User: The target is a ClpS core domain-containing adaptor protein from the Bacteroidota/Chlorobiota group: MSTEEKLQPGQDAVVLKEQSLVLFNDHENSFDFVIDVLCAVCNHNEEQAEQCAWITHYKGKCQIMSGSYEQLREKADLILDVGLTVEIQ

The starting nanobody is: QVQLVESGGGLVQPGGSLRLSCAASGFTVRIYDVGWFRQDPGKEREFVAALLPRRGGTAYADSVKGRFTISRDNAKNTLYLQMNNPKPEDTAVYYCARFPSNGKELLPESVKYWGQGTQVTVSS

Predicted starting complex, target first:
Amino acid sequence: MSTEEKLQPGQDAVVLKEQSLVLFNDHENSFDFVIDVLCAVCNHNEEQAEQCAWITHYKGKCQIMSGSYEQLREKADLILDVGLTVEIQ
Amino acid sequence: QVQLVESGGGLVQPGGSLRLSCAASGFTVRIYDVGWFRQDPGKEREFVAALLPRRGGTAYADSVKGRFTISRDNAKNTLYLQMNNPKPEDTAVYYCARFPSNGKELLPESVKYWGQGTQVTVSS
């Protein structure tokens, strides 16, 4: 039996656009704080968060998670509230 | 909703020790500026100690520096104040507080969220 590959009548498929949450470099926040925020809000382990913090520092920005707009908006609001700069792209 | 609940207060002898706890809900202590204030009857609340994750580190009032230590347990979402070598002038109601993220001032009028306080009495 094959996997169902098409929509059933009377049910609309919503193709959710996968978007990116991008952290931008700043000069006001310590590496340790950025790591704490990524771990607490984005569920990074400490190694992932440290890598993202370094990429943000050297490249100016780093994608820190992906997901639907509504998921990312909730996370973005938290990150903005604590003083980091992020955008949904 | 944000809540802060202090516990651990009580009677302590001078030179002893006491640890206060502040259980937080509705936010994570890992990434917000949090701290302790204290108040004598009829006086304004005064700053005791703060954890400042955004800028890194801690701040202490001169009167408690070297004797009190602020810390946190991220897994329990709890803030602590370890009071070593307490003195009679440390007798007060101790309040847990969350500061706004945009503030640089550690003043009681800047605090948006307070706990209900826990009494510490240092016997003479």

Where do they meet?

Reply: Numbering sequentially along each chain, the nanobody covers the target's hydrophobic F33, V37 and V82 and nearby acids, including E28, D36 and D81. All structures and binding effects here are computed, not measured, and may be mistaken.

User: Binder R30 pairs with target D36 and E46, Y32 and S101 hydrogen-bond to target D81, and P53 touches target F33. Characterise the outcome of R30V, Y32V, P53V and S101K.

Reply: Predicted binding is impaired, and no reliable pose emerges. Losing those polar contacts may be responsible.

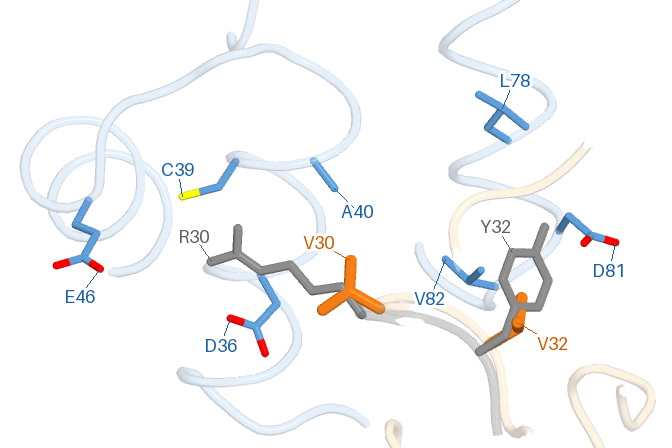
R30V and Y32V near target D36 and D81, with old side chains gray, new ones orange and target residues blue. Here and below, any dashes link polar atoms that lie close in one sampled model; the description keeps to bonds found in a majority of the models.

User: Binder I31 lies against target F33, D36, V37 and V82. Does I31L, with R30H, Y32R and S101V, improve on the running best?

Reply: No, predicted binding declines. The pose is uncertain, but mostly neutral histidine probably cannot replace arginine's salt bridges.

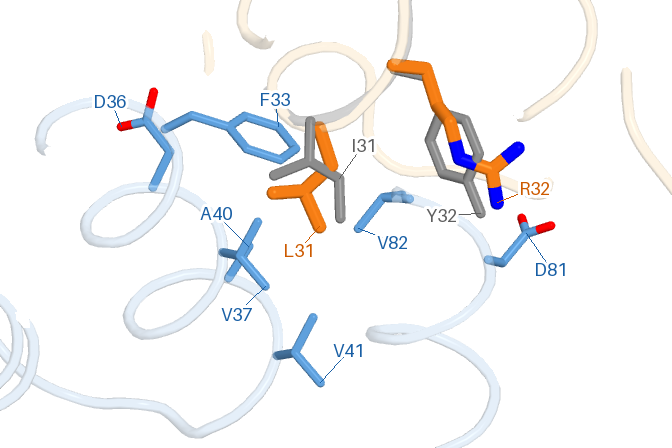
I31L and Y32R overlaid on the earlier pose, near target F33 and D81.

User: If we make I31L alone, do we lose affinity?

Reply: No, predicted affinity is kept. Leucine touches the same residues, suggesting room for a similar aliphatic shape. Binder R54 and R98 gain contacts with target S30 and D81 respectively, without evident benefit. The start remains the running best.

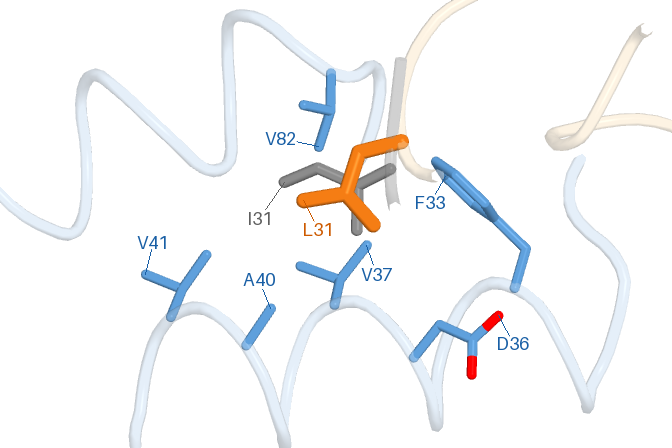
I31L beside target F33, V37 and V82.

User: I only have budget for improvements. Binder T28 grazes target A40, while S101 bonds to the backbone of target D81. Does T28W with S101P qualify?

Reply: It qualifies; predicted binding goes up, and both substitutions carry forward. In CDR1, W28 rests against target A40, V41 and L78 and hydrogen-bonds to A40's backbone. In CDR3, P101 touches D81 without the hydrogen bond. Burying the large indole plausibly helps, though neither substitution is tested alone.

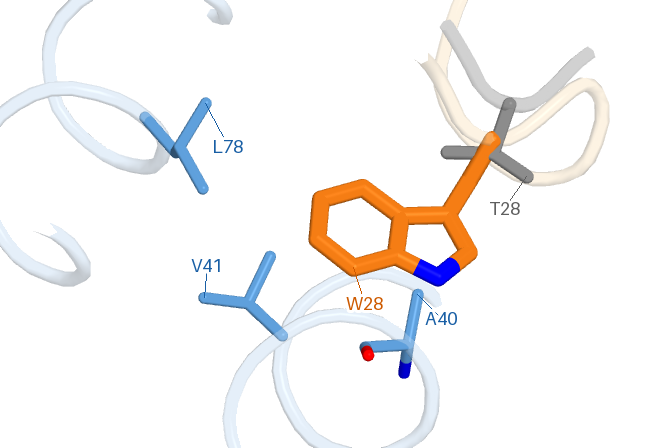
T28W beside target A40, V41 and L78.

User: Characterise R30Y with Y32D, replacing the partners of target D36, E46 and D81.

Reply: Predicted binding is severely impaired, with no dependable pose. Removing a positive charge and adding a negative one likely suits this acidic surface poorly.

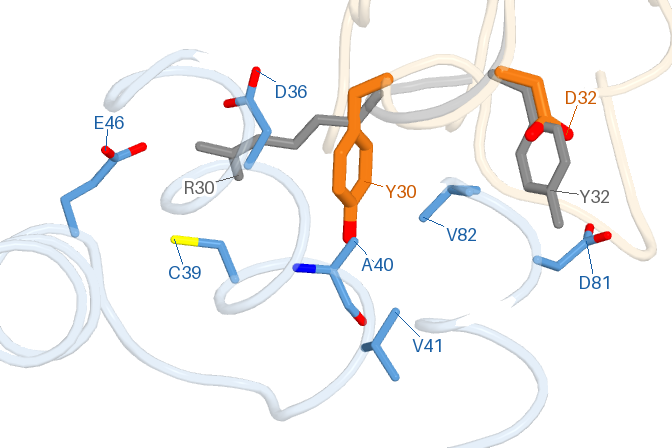
R30Y and Y32D overlaid on the earlier pose, near target D36 and D81.

User: Does R30M with I31Y, changing the contacts around target D36 and V37, beat the running best?

Reply: No, predicted binding declines sharply. The placement is unresolved, but methionine cannot form salt bridges, and tyrosine may crowd the space isoleucine fills.

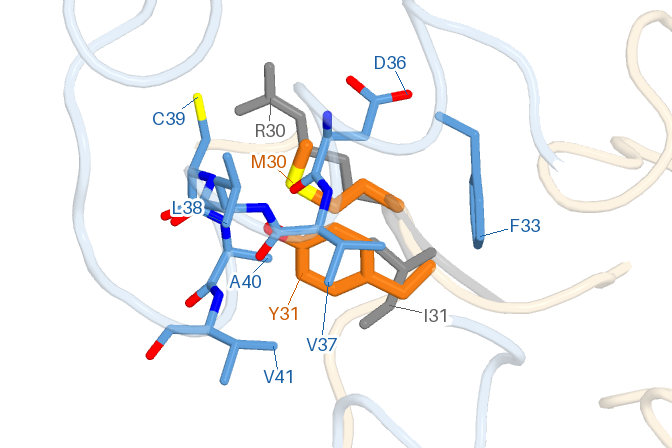
I31Y and R30M overlaid on the earlier pose, near target F33, D36 and V37.

User: Binder I31 meets the hydrophobic patch, and P101 touches target D81. Do I31W and P101K cost affinity?

Reply: Yes, predicted affinity falls steeply, leaving no trustworthy pose. Tryptophan may be too bulky here, or losing proline may loosen CDR3.

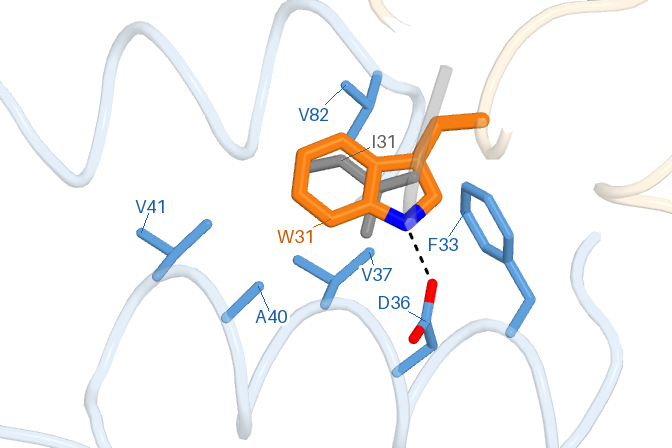
I31W beside target F33, V37 and A40.

User: In CDR2, P53 and R54 touch target F33, and R54 also bonds to target E28 and N29. Does R30Y, I31N, P53I and R54K merit my budget?

Reply: It doesn't; predicted binding drops greatly, and the pose is unclear. Polar asparagine on a hydrophobic patch and the loss of two arginines are plausible causes.

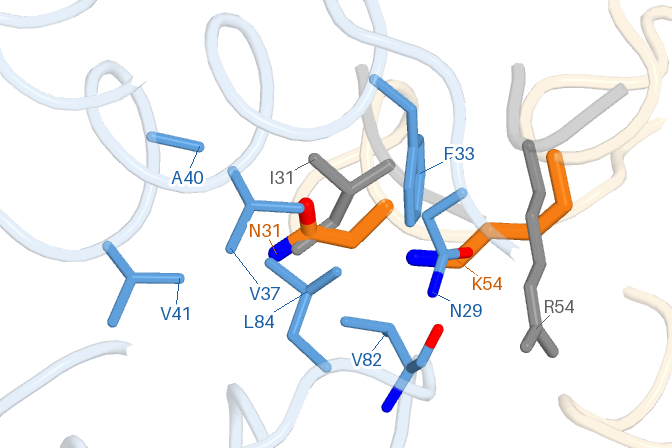
I31N and R54K overlaid on the earlier pose, near target N29, F33 and V37.

User: Characterise P53V, beside target F33, together with N102Q, E105S and L107S, at CDR3 positions lacking steady target contact.

Reply: Predicted binding improves, and all four join the running best. V53 still touches F33, while S105 and S107 make no lasting contact. Q102 hydrogen-bonds to the backbone of target D81 and lies against V82 and G83. Binder R54 gains backbone bonds with target S30, and R30 shifts from target C39 to A40. Glutamine's extra reach may help, but its share cannot be separated.

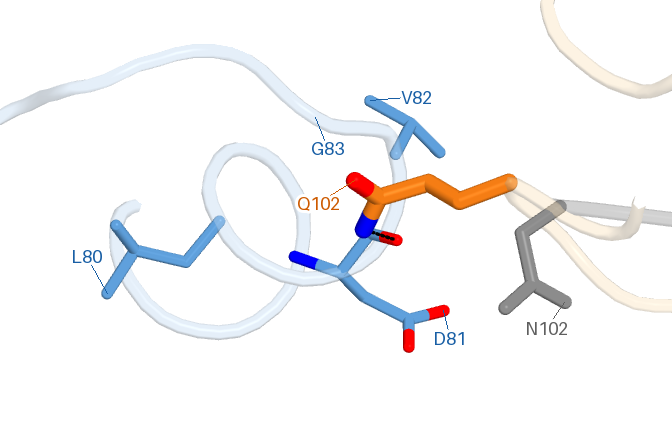
N102Q beside target D81, V82 and G83.

User: Binder W28, V53 and Q102 touch target L78, F33 and D81 respectively; P100 has no steady partner. Does W28S, V53R, P100R and Q102R improve on the running best?

Reply: No, predicted binding declines heavily. R53 gains a salt bridge to target D36, but S28 only brushes target A40, R102 only brushes target G83, and R100 remains unengaged. The lost packing and hydrogen bonds likely outweigh the new charge pair.

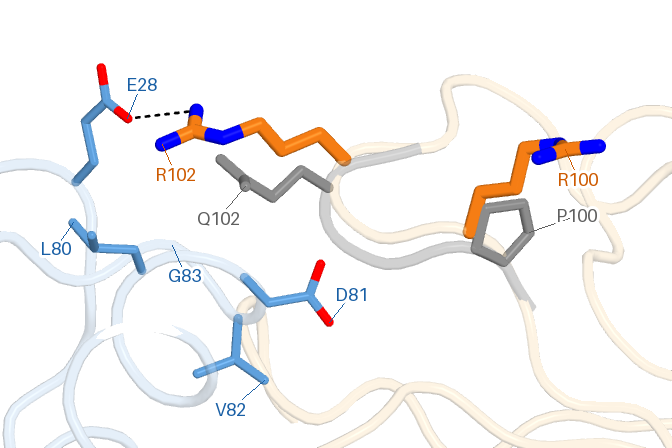
Q102R and P100R near target E28, D81 and G83.

User: K112 in the binder's CDR3 has no stable target contact. If we make K112A, do we lose affinity?

Reply: No, we gain predicted affinity, so K112A is carried forward. Alanine makes no stable contact either, and the contacts do not explain the gain.

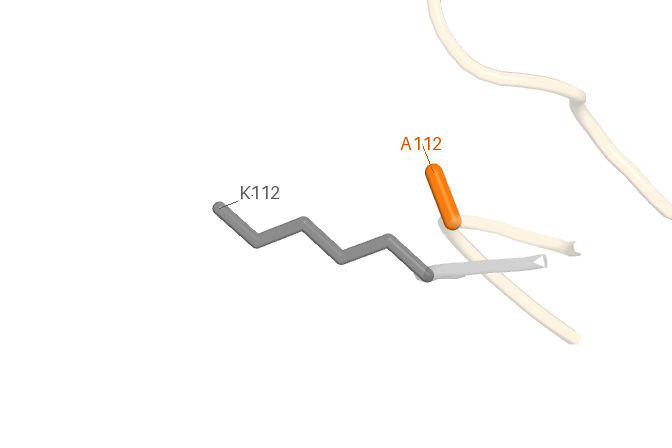
K112A, with no target residue close enough to draw.

User: Binder Y32, P101 and Q102 line target D81 to G83, and V53 meets target F33. Is Y32I, V53Y, P101N and Q102R worth funding?

Reply: It isn't; predicted binding goes far down, with no settled pose. Reshaping all three loops may spoil the fit, but no single cause is isolated.

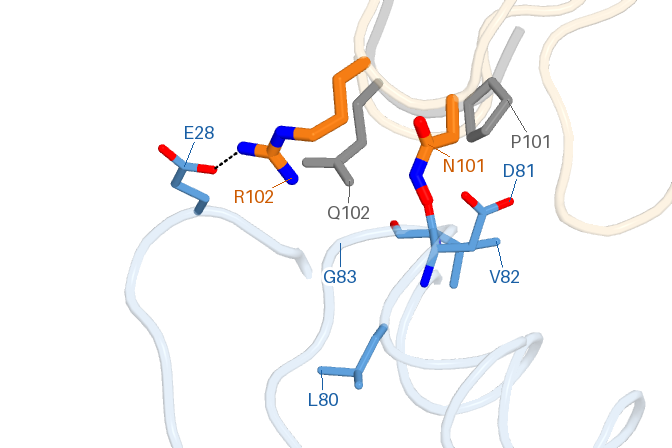
Q102R and P101N near target D81, V82 and G83.

User: Binder Y32 now just leans on target V82. Characterise Y32F.

Reply: Predicted binding is essentially unchanged. Phenylalanine keeps that contact, suggesting the hydroxyl is dispensable here. The running best retains Y32.

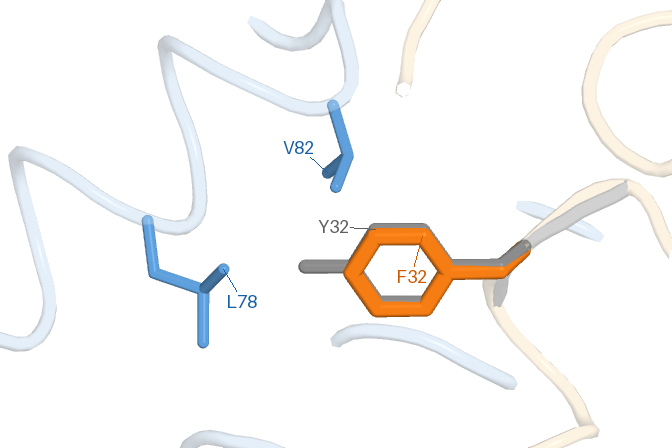
Y32F beside target L78 and V82.

User: Binder V53 touches target F33, while G103 has no regular contact. Does V53L with G103R beat the running best?

Reply: No, predicted binding declines markedly. L53 still meets F33 and R103 finds no steady partner, but binder R54 loses its bond to target N29, and Q102 releases target D81 and V82. Replacing flexible glycine may distort CDR3, or leucine may nudge CDR2.

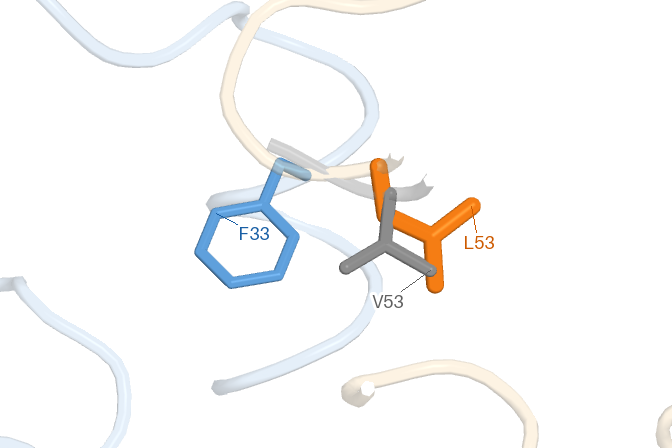
V53L beside target F33.

User: Binder W28 covers target V41 and L78, Q102 bonds to target D81, and S105 is unengaged. Do W28S, V53L, Q102R and S105E cost affinity?

Reply: Yes, predicted affinity falls a long way. L53 keeps target F33, R102 bonds to the backbone of target L80, and Y32 regains its bond to D81. However, S28 scarcely reaches target A40, and E105 stays unengaged. Lost packing at 28 and 102 probably contributes.

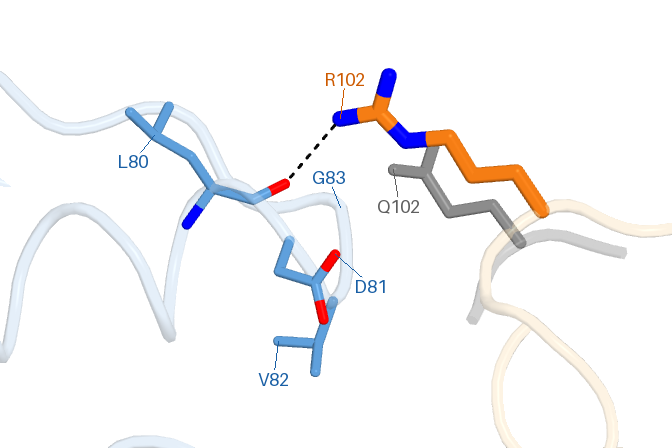
Q102R beside target L80, D81 and G83.

User: Binder L52 has no consistent target contact. Does L52K qualify for my budget alongside the interface substitutions W28S, V53R and Q102R?

Reply: It doesn't; predicted binding is much weaker, and no pose is convincing. Extra positive charge seemingly cannot replace a close fit, even near acids.

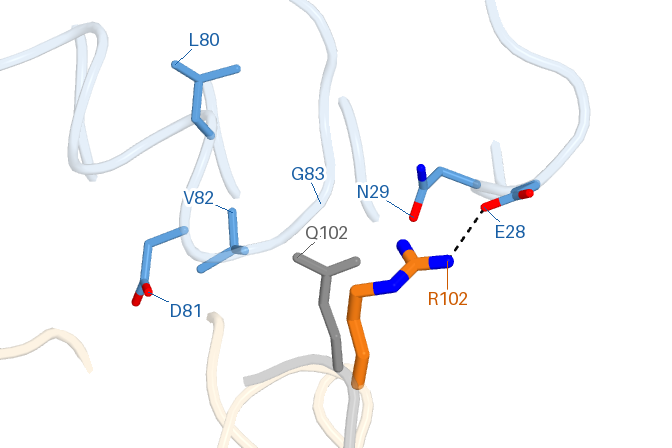
Q102R near target E28, D81 and G83.

User: Binder R30 pairs with target D36, and Y32 touches target V82. Characterise R30F with Y32F.

Reply: Predicted binding is greatly impaired, with no reliable placement. Because Y32F alone is neutral, R30F is the likely cause, presumably through losing the salt bridge.

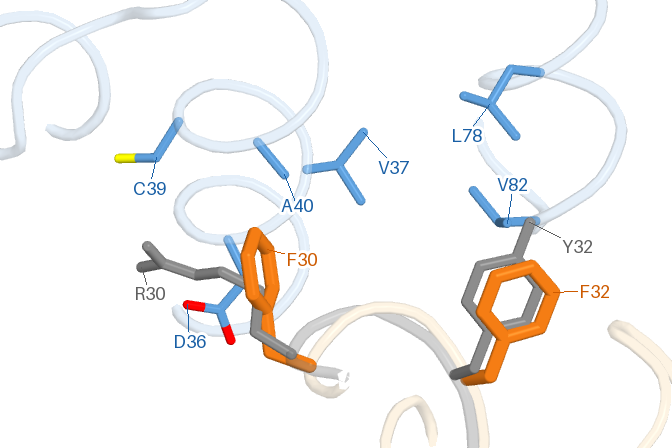
R30F and Y32F overlaid on the earlier pose, near target D36 and V82.

User: Which design is best overall?

Reply: The one carrying T28W, P53V, S101P, N102Q, E105S, L107S and K112A: QVQLVESGGGLVQPGGSLRLSCAASGFWVRIYDVGWFRQDPGKEREFVAALLVRRGGTAYADSVKGRFTISRDNAKNTLYLQMNNPKPEDTAVYYCARFPPQGKSLSPESVAYWGQGTQVTVSS

It is predicted to bind far better than the start, with moderate confidence in its interface.

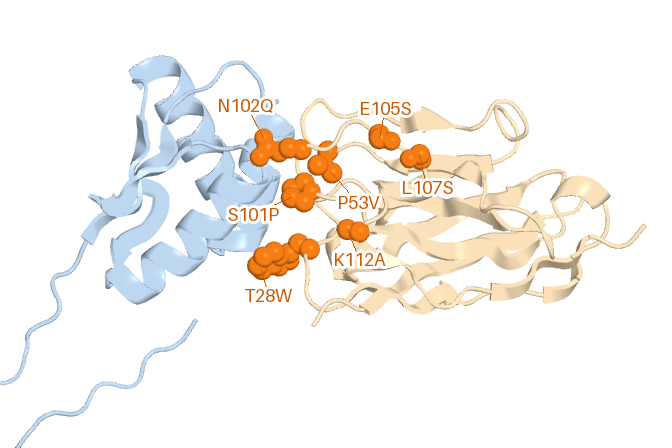
The final complex, with the target pale blue, the binder pale orange and substituted side chains as orange spheres.

User: What does this target want from a binder?

Reply: In CDR1, the predictions favor a large aromatic at 28 over target A40, V41 and L78, and arginine at 30, which joins framework R72 at target D36. Isoleucine or leucine suits 31 against target F33 and V37, and tyrosine or phenylalanine suits 32 against target V82.

In CDR2, they favor compact V53 on target F33, with R54 bonding to target N29 and S30. In CDR3, they favor P101 and Q102 along target D81 to G83, plus A112 for unexplained reasons. Most of these preferences rest on combined substitutions.

They argue against replacing R30, placing aromatic or polar residues at 31, shrinking W28, or crowding positions 53, 102 and 103 with arginine.